A binder for this site had to hold a surface that mixed small nonpolar side chains with charged ones and with glycines, which offer little besides backbone. The target was an IclR helix-turn-helix domain-containing protein from Actinomadura, and the binder was an antibody Fv. All structures and effects of sequence changes described here were computed, not measured.

Target sequence: MASEKQSMVRSLQRGLQLMNAVGEQGPVHAKQLARHTGVPLATVYHLLRTLLHDRYVVRLGDGSYVLGPALHAAHGGSTRYAVAAMDAKRCEI

Starting antibody: VH: EVQLVESGGGLVQPDGSLRLSCAVSGYKISDSQSLNWIRQAPGKGLEWVASVNVEGEAFYNPSVKGRITISRDDSKNTFYLQMNSLRAEDTAVYYCARPPGKSLPRGLAVWGQGTLVTVSS VL: DIQLTQSPSSLSASVGDRVTITCRASQSLIYRGSNFLNWYQQKPGKAPKLLIYAASNLQSGVPSRFSGSGSGTDFTLTISSLQPEDFATYYCQQNLLLPLTFGQGTKVEIK

Folding the sequences together gives this model.
């Protein structure tokens, strides 16, 4: 489902799209992310750099990507109990 | 049986360049096969330098700061490690190594014999 | 980056002794129920040899006197009855995250 509204910040939308794809497909390689999302590979690498820096994704030893611990931290306080249980399963890195 | 053989080491001056080879036998590297370069300075421990994953993406230790590049030549069934702007701290035995056919969580089961790079001041 | 600290840095032991080497990681090495910690043996002038993968799995062809244990951040390599051919340096290594990192090594000397 593509949005035609010009008020969206394209790079943020693509970053969220990548995080969703990583959550669904992980462990997943960058080329697979590009194919799955339709985002050009060079753009995938640029966005992954930011997501890695802020720990929204992490890079496994084989170079694939999985969700990182920042989602748990971003959720801190408000629904911490339920989110922490889910994030602990995904973020034991 | 998979075998890895490094070559191309030698004596090089500071700021020089050298290309190491990792010749592969037992399978075709044109398939998406991973490789790791590990080095060991004399009397020191092991340090990961670079790797190529099953999709052909290359990754590098931050310590090599863009001075090192992995490449491959499928027709020669060989991986390369191009090293530029060499410094004394790059003096080491360089090994190529890989896990068995499965990916994580397996360790580096296959190693070459190593090739010595000496950077003399 | 994940740092690995081995203890001791070196040890001397007699043939037949039980030898224990520890490795501590700066963060947990667990992902989806597996520990991403490997152990290698290196003899002088030779390439490293994989002994243990995923903390506790014995690599094919490795003698059963070698075993690995531990989970999370604390890991142990045990040689149940030290043999003369076990004179070597031992390294732990994590393969959970890039950059791949190794412990500083433990030199085992046989008296």

Numbering runs sequentially along each chain, and residues without a heavy-chain or light-chain label belong to the target.

At the start, the light chain lay against two target strands and the G61–D62 turn between them. Light-chain L96 and L98 made backbone-to-backbone hydrogen bonds with G61 and R59, respectively, while light-chain L97 covered V58 and L60. Light-chain Y31 rested on P27, L60 and V66, and light-chain R32 bonded to the G26 backbone. Heavy-chain F59 lay against R59 and G63, and heavy-chain L104 against D62. Heavy-chain N53, E55 and E57 supplied hydrogen bonds to H29, K31 and Y45, respectively.

The first candidate changed L to I at heavy-chain position 104 and I to W at light-chain position 30. The predicted effect on affinity was a steep decline from the starting design. Heavy-chain L104 had touched D62, whereas light-chain I30 had no consistent partner. The variant could not be placed reliably on the target, so no new contacts were available to explain the loss.

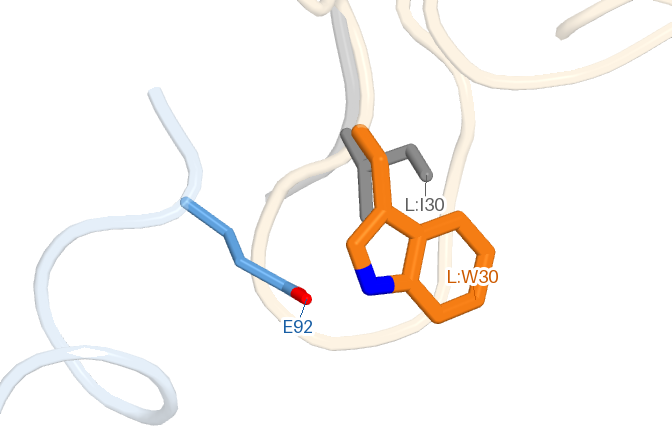
I to W at light-chain position 30, laid onto the earlier pose near target E92, with the old side chain gray, the new one orange and the target's residues blue. These views use one predicted model apiece and draw its polar contacts as dashes; the text goes by what most predictions agree on, which may be fewer bonds.

With S to I at heavy-chain position 34, N to D at 53 and L to F at 104, the binder was expected to grip more tightly than the starting design. Heavy-chain I34 reached D62, where serine had made no lasting contact. Heavy-chain D53 kept the hydrogen bond to H29 and also packed against it, and heavy-chain F104 spread across L60, G61 and D62. Elsewhere, heavy-chain E55 gained a bond to the K31 backbone, heavy-chain E57 switched its bond from Y45 to Y65, and light-chain R32 lost its bond to G26. Fuller coverage of the turn plausibly helped, although no substitution was isolated. All three were carried forward.

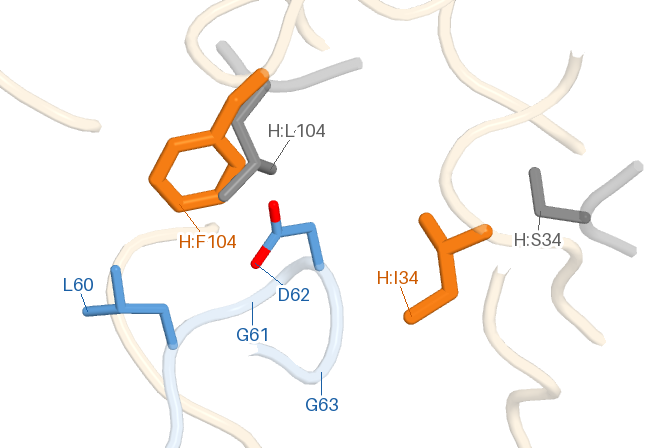
L to F at heavy-chain position 104 and S to I at 34, beside target L60, G61, D62 and G63.

The next candidate combined Q to P at heavy-chain position 33, E to T at 55 and E to D at 57. The computed reading was a large loss of affinity against the best design so far. The binder shifted, bringing heavy-chain P33 against H29 and G63. Heavy-chain T55 bonded through its backbone to R49, where glutamate had engaged H29 and K31. Heavy-chain D57 had no stable partner, and heavy-chain D53 lost its bond to H29. The new contacts apparently did not make up for the disrupted polar network.

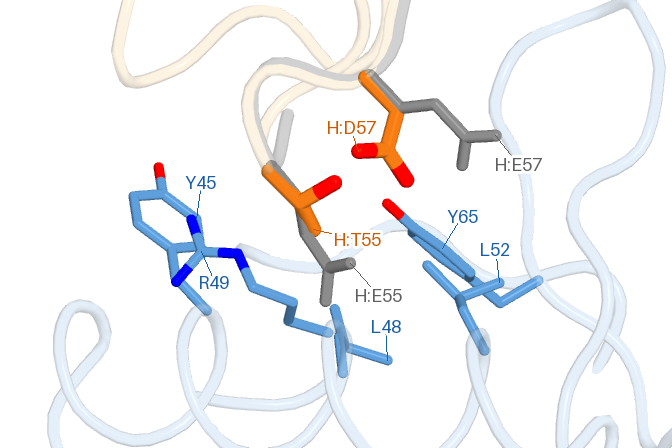
E to T at heavy-chain position 55 and E to D at 57, with the old binder laid onto the new pose near target Y45, R49 and Y65.

When the binder carried E to D at heavy-chain position 57 and N to D at light-chain position 95, its predicted affinity held about steady. The shorter heavy-chain acid stayed against Y45 and bonded to it in place of Y65, while light-chain position 95 only grazed G61 before and after. Light-chain R32 regained its bond to G26, but heavy-chain E55 lost one to the K31 backbone and heavy-chain F104 slipped off G61. These exchanges may have cancelled out, and neither substitution was kept.

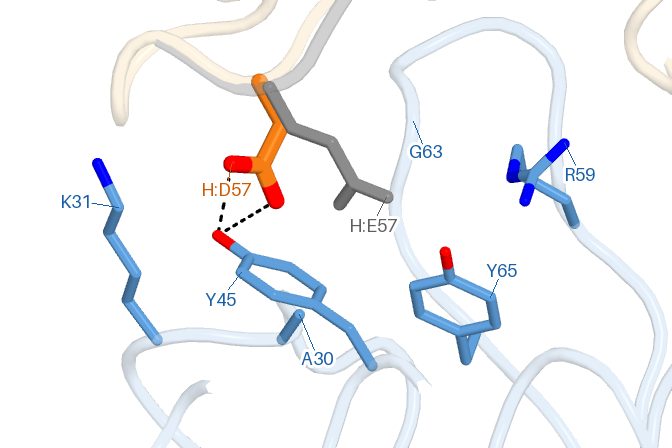
E to D at heavy-chain position 57, near target K31, Y45 and Y65.

For Q to N at heavy-chain position 33, E to F at heavy-chain position 55 and L to A at light-chain position 97, the affinity prediction was a sharp drop. In a shifted pose, heavy-chain F55 found largely nonpolar partners in A30, L41, Y45 and L48. Heavy-chain N33 bonded to the K31 backbone, and heavy-chain D31 formed a salt bridge with that lysine. However, the hydrogen bonds to H29 and Y65 disappeared, and the small light-chain A97 no longer covered V58 and L60. A new hydrophobic patch seemingly could not repay those losses.

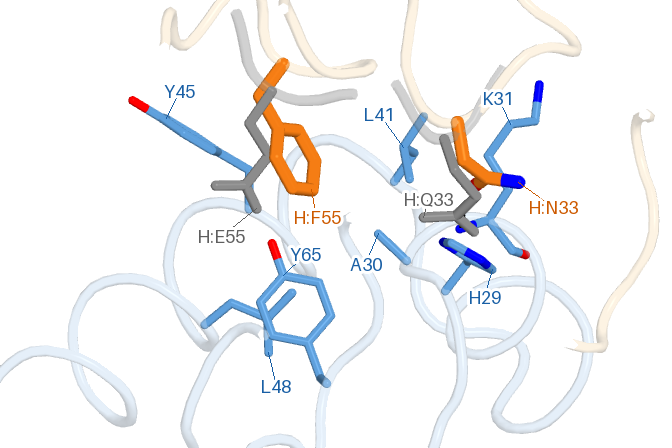
E to F at heavy-chain position 55 and Q to N at 33, with the old binder laid onto the new pose near target H29, K31, L41 and Y45.

Once I became V at heavy-chain position 34, alongside Y to W at light-chain position 31 and G to E at light-chain position 33, the modelled grip was looser than that of the best design so far. Valine, one carbon smaller, lost contact with D62. Light-chain W31 kept L60 and V66 and added P27, while light-chain E33, like the glycine, found no regular partner. The lost packing, together with lost heavy-chain bonds to Y65 and the K31 backbone, may have outweighed the larger ring's reach.

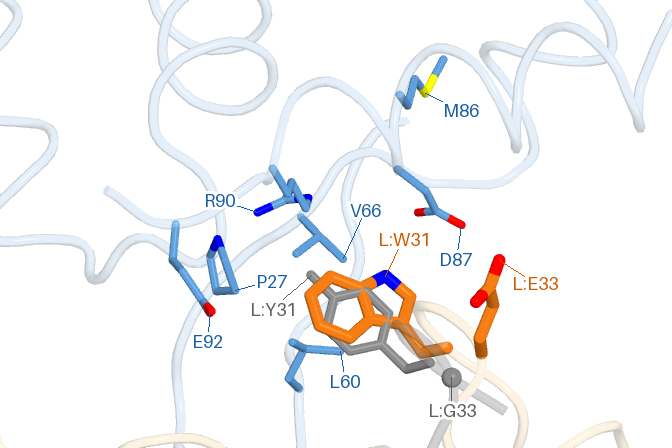
Y to W at light-chain position 31 and G to E at 33, near target P27, L60, V66 and E92.

Another candidate paired F to L at heavy-chain position 59 with L to R at light-chain position 97, and the prediction pointed to much weaker binding. Heavy-chain L59 retained R59 but not G63, and light-chain R97 retained V58 but not L60. The binder moved, and light-chain L98 lost its backbone bond with R59. Arginine probably suited this nonpolar patch poorly, since shielding a charge from water is costly, but the missing aromatic ring could also have mattered.

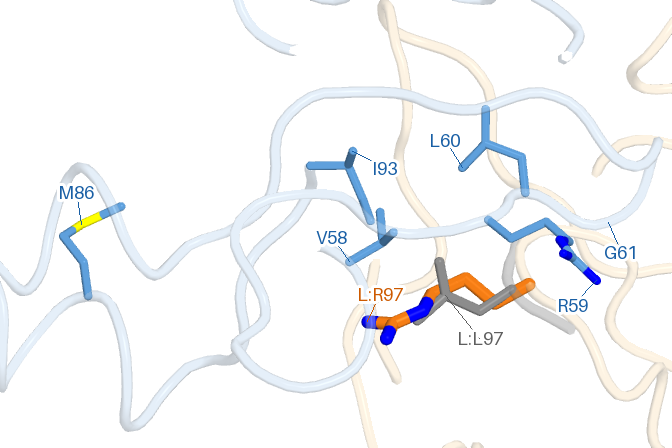
L to R at light-chain position 97, beside target V58, R59, L60 and G61.

With F to Y at heavy-chain position 59, L to I at light-chain position 96 and L to M at light-chain position 100, computed affinity fell far below the best design so far. Previously the phenylalanine had covered R59 and G63, light-chain L96 had bonded to G61, and light-chain L100 had brushed it. No dependable pose emerged, so the cost of these conservative-looking substitutions went unexplained.

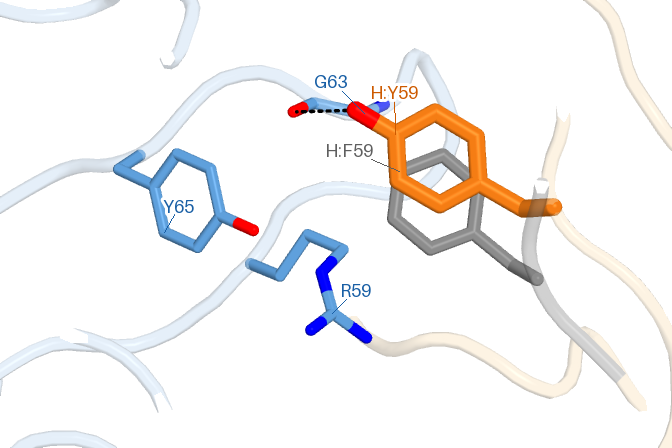
F to Y at heavy-chain position 59, with target R59, G63 and Y65.

The forecast for Q to S at heavy-chain position 33 and R to M at light-chain position 32 was a large decline in affinity. The glutamine had only skimmed H29 and D62, and the arginine G26, P27 and E92. Neither replacement kept a consistent contact, and heavy-chain F104 lost G61. Removing a positive charge near E92 might have contributed, but such small contact changes did not account for the size of the decline.

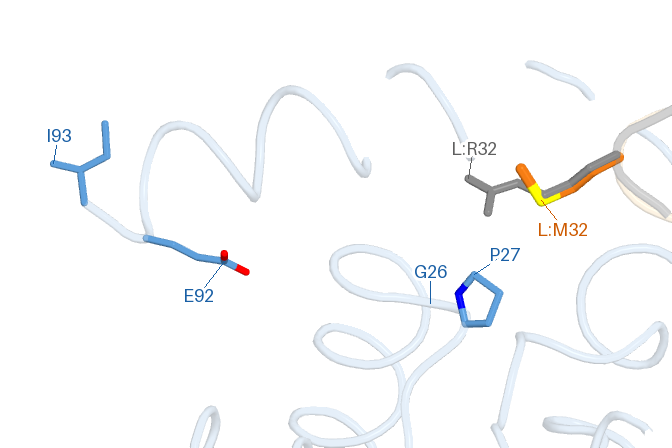
R to M at light-chain position 32, near target G26, P27, E92 and I93.

After I to L at heavy-chain position 34 and F to L at 104, the binder was predicted to hold much more loosely than the best design so far. Heavy-chain L34 still met D62. Heavy-chain L104 kept L60 and D62 but missed G61, and heavy-chain E55 came away from H29. A flat ring may lie against exposed glycine backbone better than a branched side chain does, although the two substitutions could not be separated.

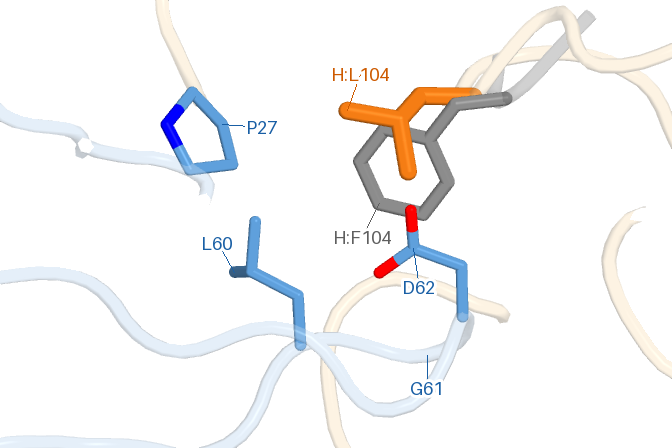
F to L at heavy-chain position 104, with target P27, L60, G61 and D62.

A further candidate made F to P at heavy-chain position 59, L to F at light-chain position 97 and L to Y at light-chain position 98. The likely result, as computed, was a severe loss of affinity. The original residues had together covered V58 through G61 and G63, and the variant had no trustworthy placement. Proline might have distorted the antibody backbone, or the rings crowded the target strand, but no contacts could confirm either idea.

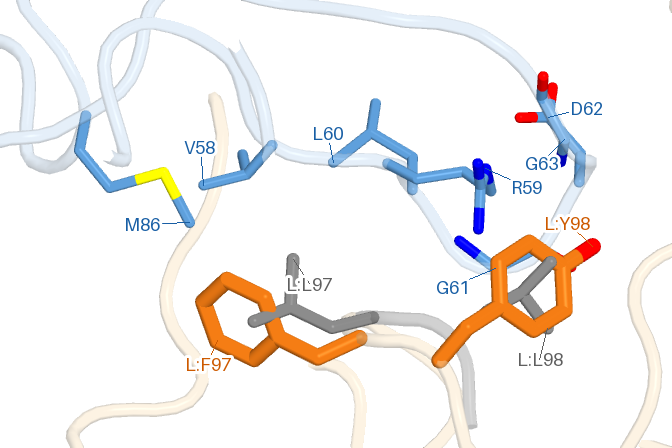
L to Y at light-chain position 98 and L to F at 97, laid onto the earlier pose near target V58, R59, L60 and G61.

When the binder carried F to N at heavy-chain position 59 and L to V at light-chain position 96, its expected affinity dropped steeply. Asparagine replaced the packing against R59 and G63 with a hydrogen bond to R59, while light-chain V96 preserved the backbone bond to G61. Heavy-chain I34 left D62, and bonds to Y65 and the K31 backbone were lost. This suggested that a hydrogen bond was a poor exchange for a broad aromatic face.

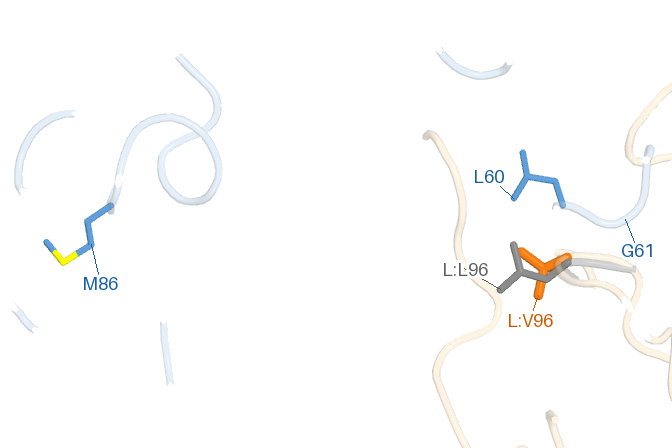
L to V at light-chain position 96, near target L60, G61 and M86.

For Q to P at heavy-chain position 33, E to T at 55 and P to Y at 105, the affinity prediction was an improvement over the best design so far. The pose shifted, yet heavy-chain T55 kept the packing against H29 and K31 and its own backbone's bond to K31, giving up only glutamate's additional bond. Heavy-chain P33 lightly touched D62, and heavy-chain position 105 had no lasting contact before or after. The contacts did not explain the gain, which may have involved loop shape. The first two substitutions had earlier appeared in a much poorer candidate, so their company evidently mattered. All three were carried forward.

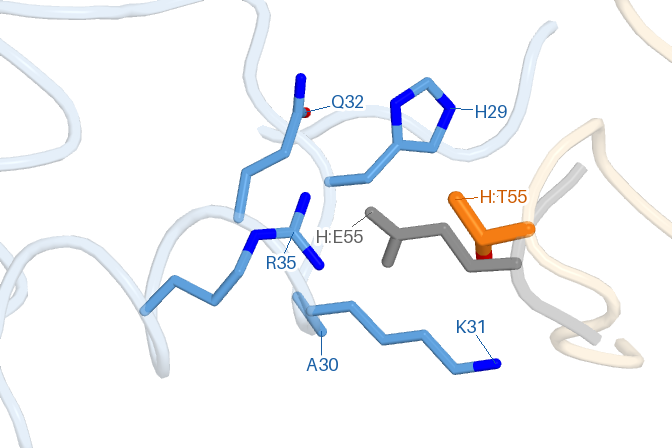
E to T at heavy-chain position 55, beside target H29, A30 and K31.

Once E to D at heavy-chain position 57 and L to F at light-chain position 96 were added, the modelled grip was tighter than that of the best design so far. Heavy-chain D57 stayed against Y45 and exchanged the bond to Y65 for a bond to Y45 and a salt bridge with K31. Light-chain F96 kept the backbone bond to G61 and added packing against L60. Either charge pairing or nonpolar burial could have helped. Aspartate had formed no such bridge in its earlier appearances, so its value probably depended on its surroundings. Both substitutions were kept.

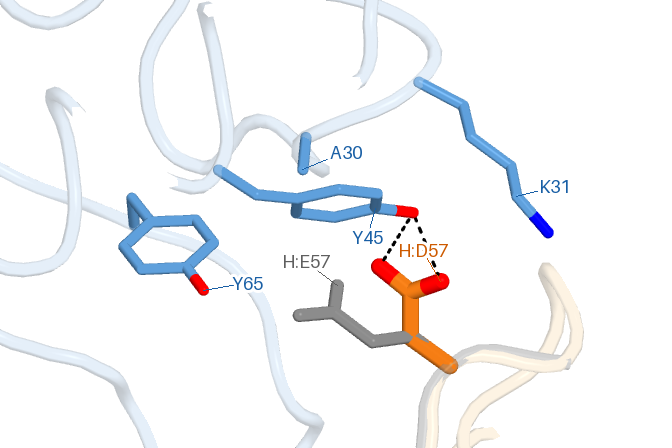
E to D at heavy-chain position 57, with target A30, K31, Y45 and Y65.

The next candidate made F to E at heavy-chain position 59, F to N at heavy-chain position 104 and Y to I at light-chain position 31. The computed reading was a major loss of affinity. The three rings had collectively covered R59 through G63 and V66. Their removal was a plausible cause, but the resulting pose was too uncertain to interpret.

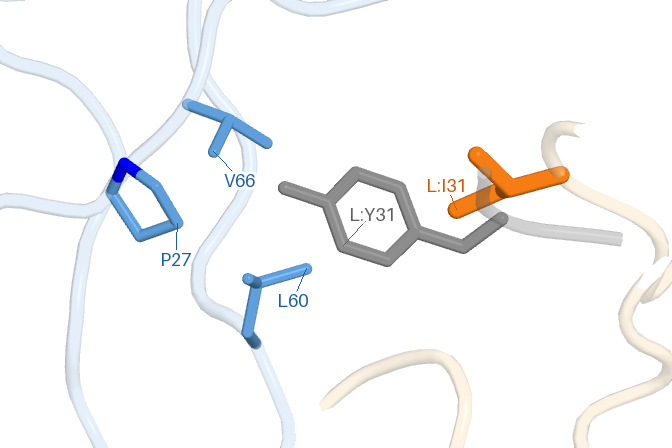
Y to I at light-chain position 31, laid onto the earlier pose near target P27, L60 and V66.

With F to N at heavy-chain position 104 and R to Y at light-chain position 32, predicted affinity fell far below the best design so far. Asparagine merely brushed G61 and D62, where phenylalanine had covered both along with L60. Light-chain Y32 rested on A88, whereas arginine had rested on P27. Uncovering the turn probably hurt, although losing the arginine may have contributed too.

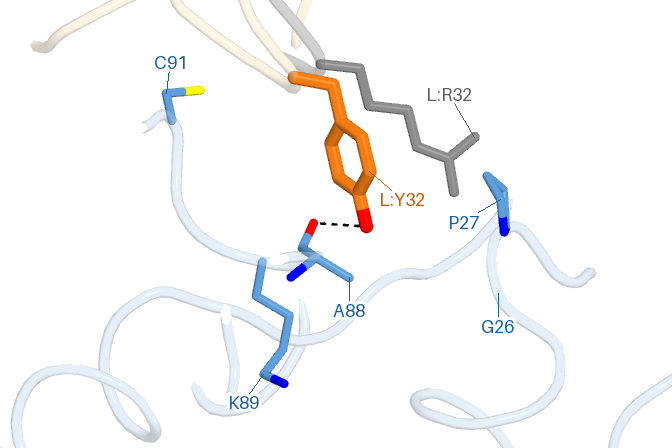
R to Y at light-chain position 32, near target G26, P27 and A88.

The best design overall came from the fourteenth candidate and was predicted, with a confidently modelled interface, to bind far better than the start. It carried heavy-chain P33, I34, D53, T55, D57, F104 and Y105, together with light-chain F96.

Final antibody: VH: EVQLVESGGGLVQPDGSLRLSCAVSGYKISDSPILNWIRQAPGKGLEWVASVDVTGDAFYNPSVKGRITISRDDSKNTFYLQMNSLRAEDTAVYYCARPPGKSFYRGLAVWGQGTLVTVSS VL: DIQLTQSPSSLSASVGDRVTITCRASQSLIYRGSNFLNWYQQKPGKAPKLLIYAASNLQSGVPSRFSGSGSGTDFTLTISSLQPEDFATYYCQQNFLLPLTFGQGTKVEIK

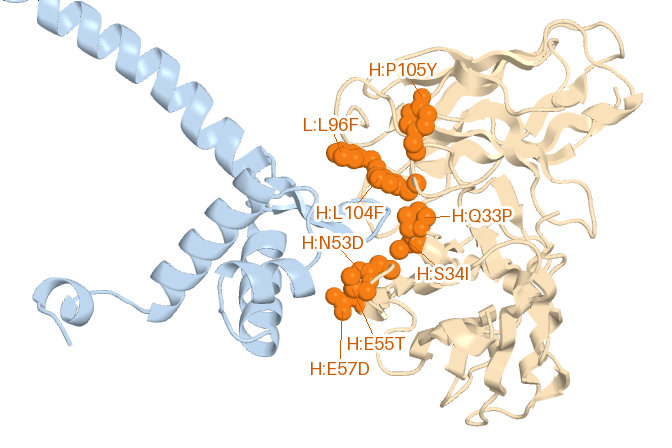
The whole final complex, with the target pale blue, the binder pale orange and the side chains that differ from the start as orange spheres.

The predictions favored broad nonpolar coverage of the target's strands and turn. That meant phenylalanines at heavy-chain positions 59 and 104 and light-chain position 96, supported by heavy-chain I34 and light-chain Y31 and L97, with backbone bonds from light-chain positions 96 and 98 to G61 and R59. Toward H29, K31 and Y45, they favored short polar side chains: heavy-chain D53, T55 and D57, the last pairing with the lysine. They disfavored candidates that replaced heavy-chain F59 or light-chain R32 or L97, put a smaller side chain at heavy-chain position 104, or gave up established hydrogen bonds for a new patch. Because substitutions always came in groups, these preferences were better supported for the combinations than for any single residue.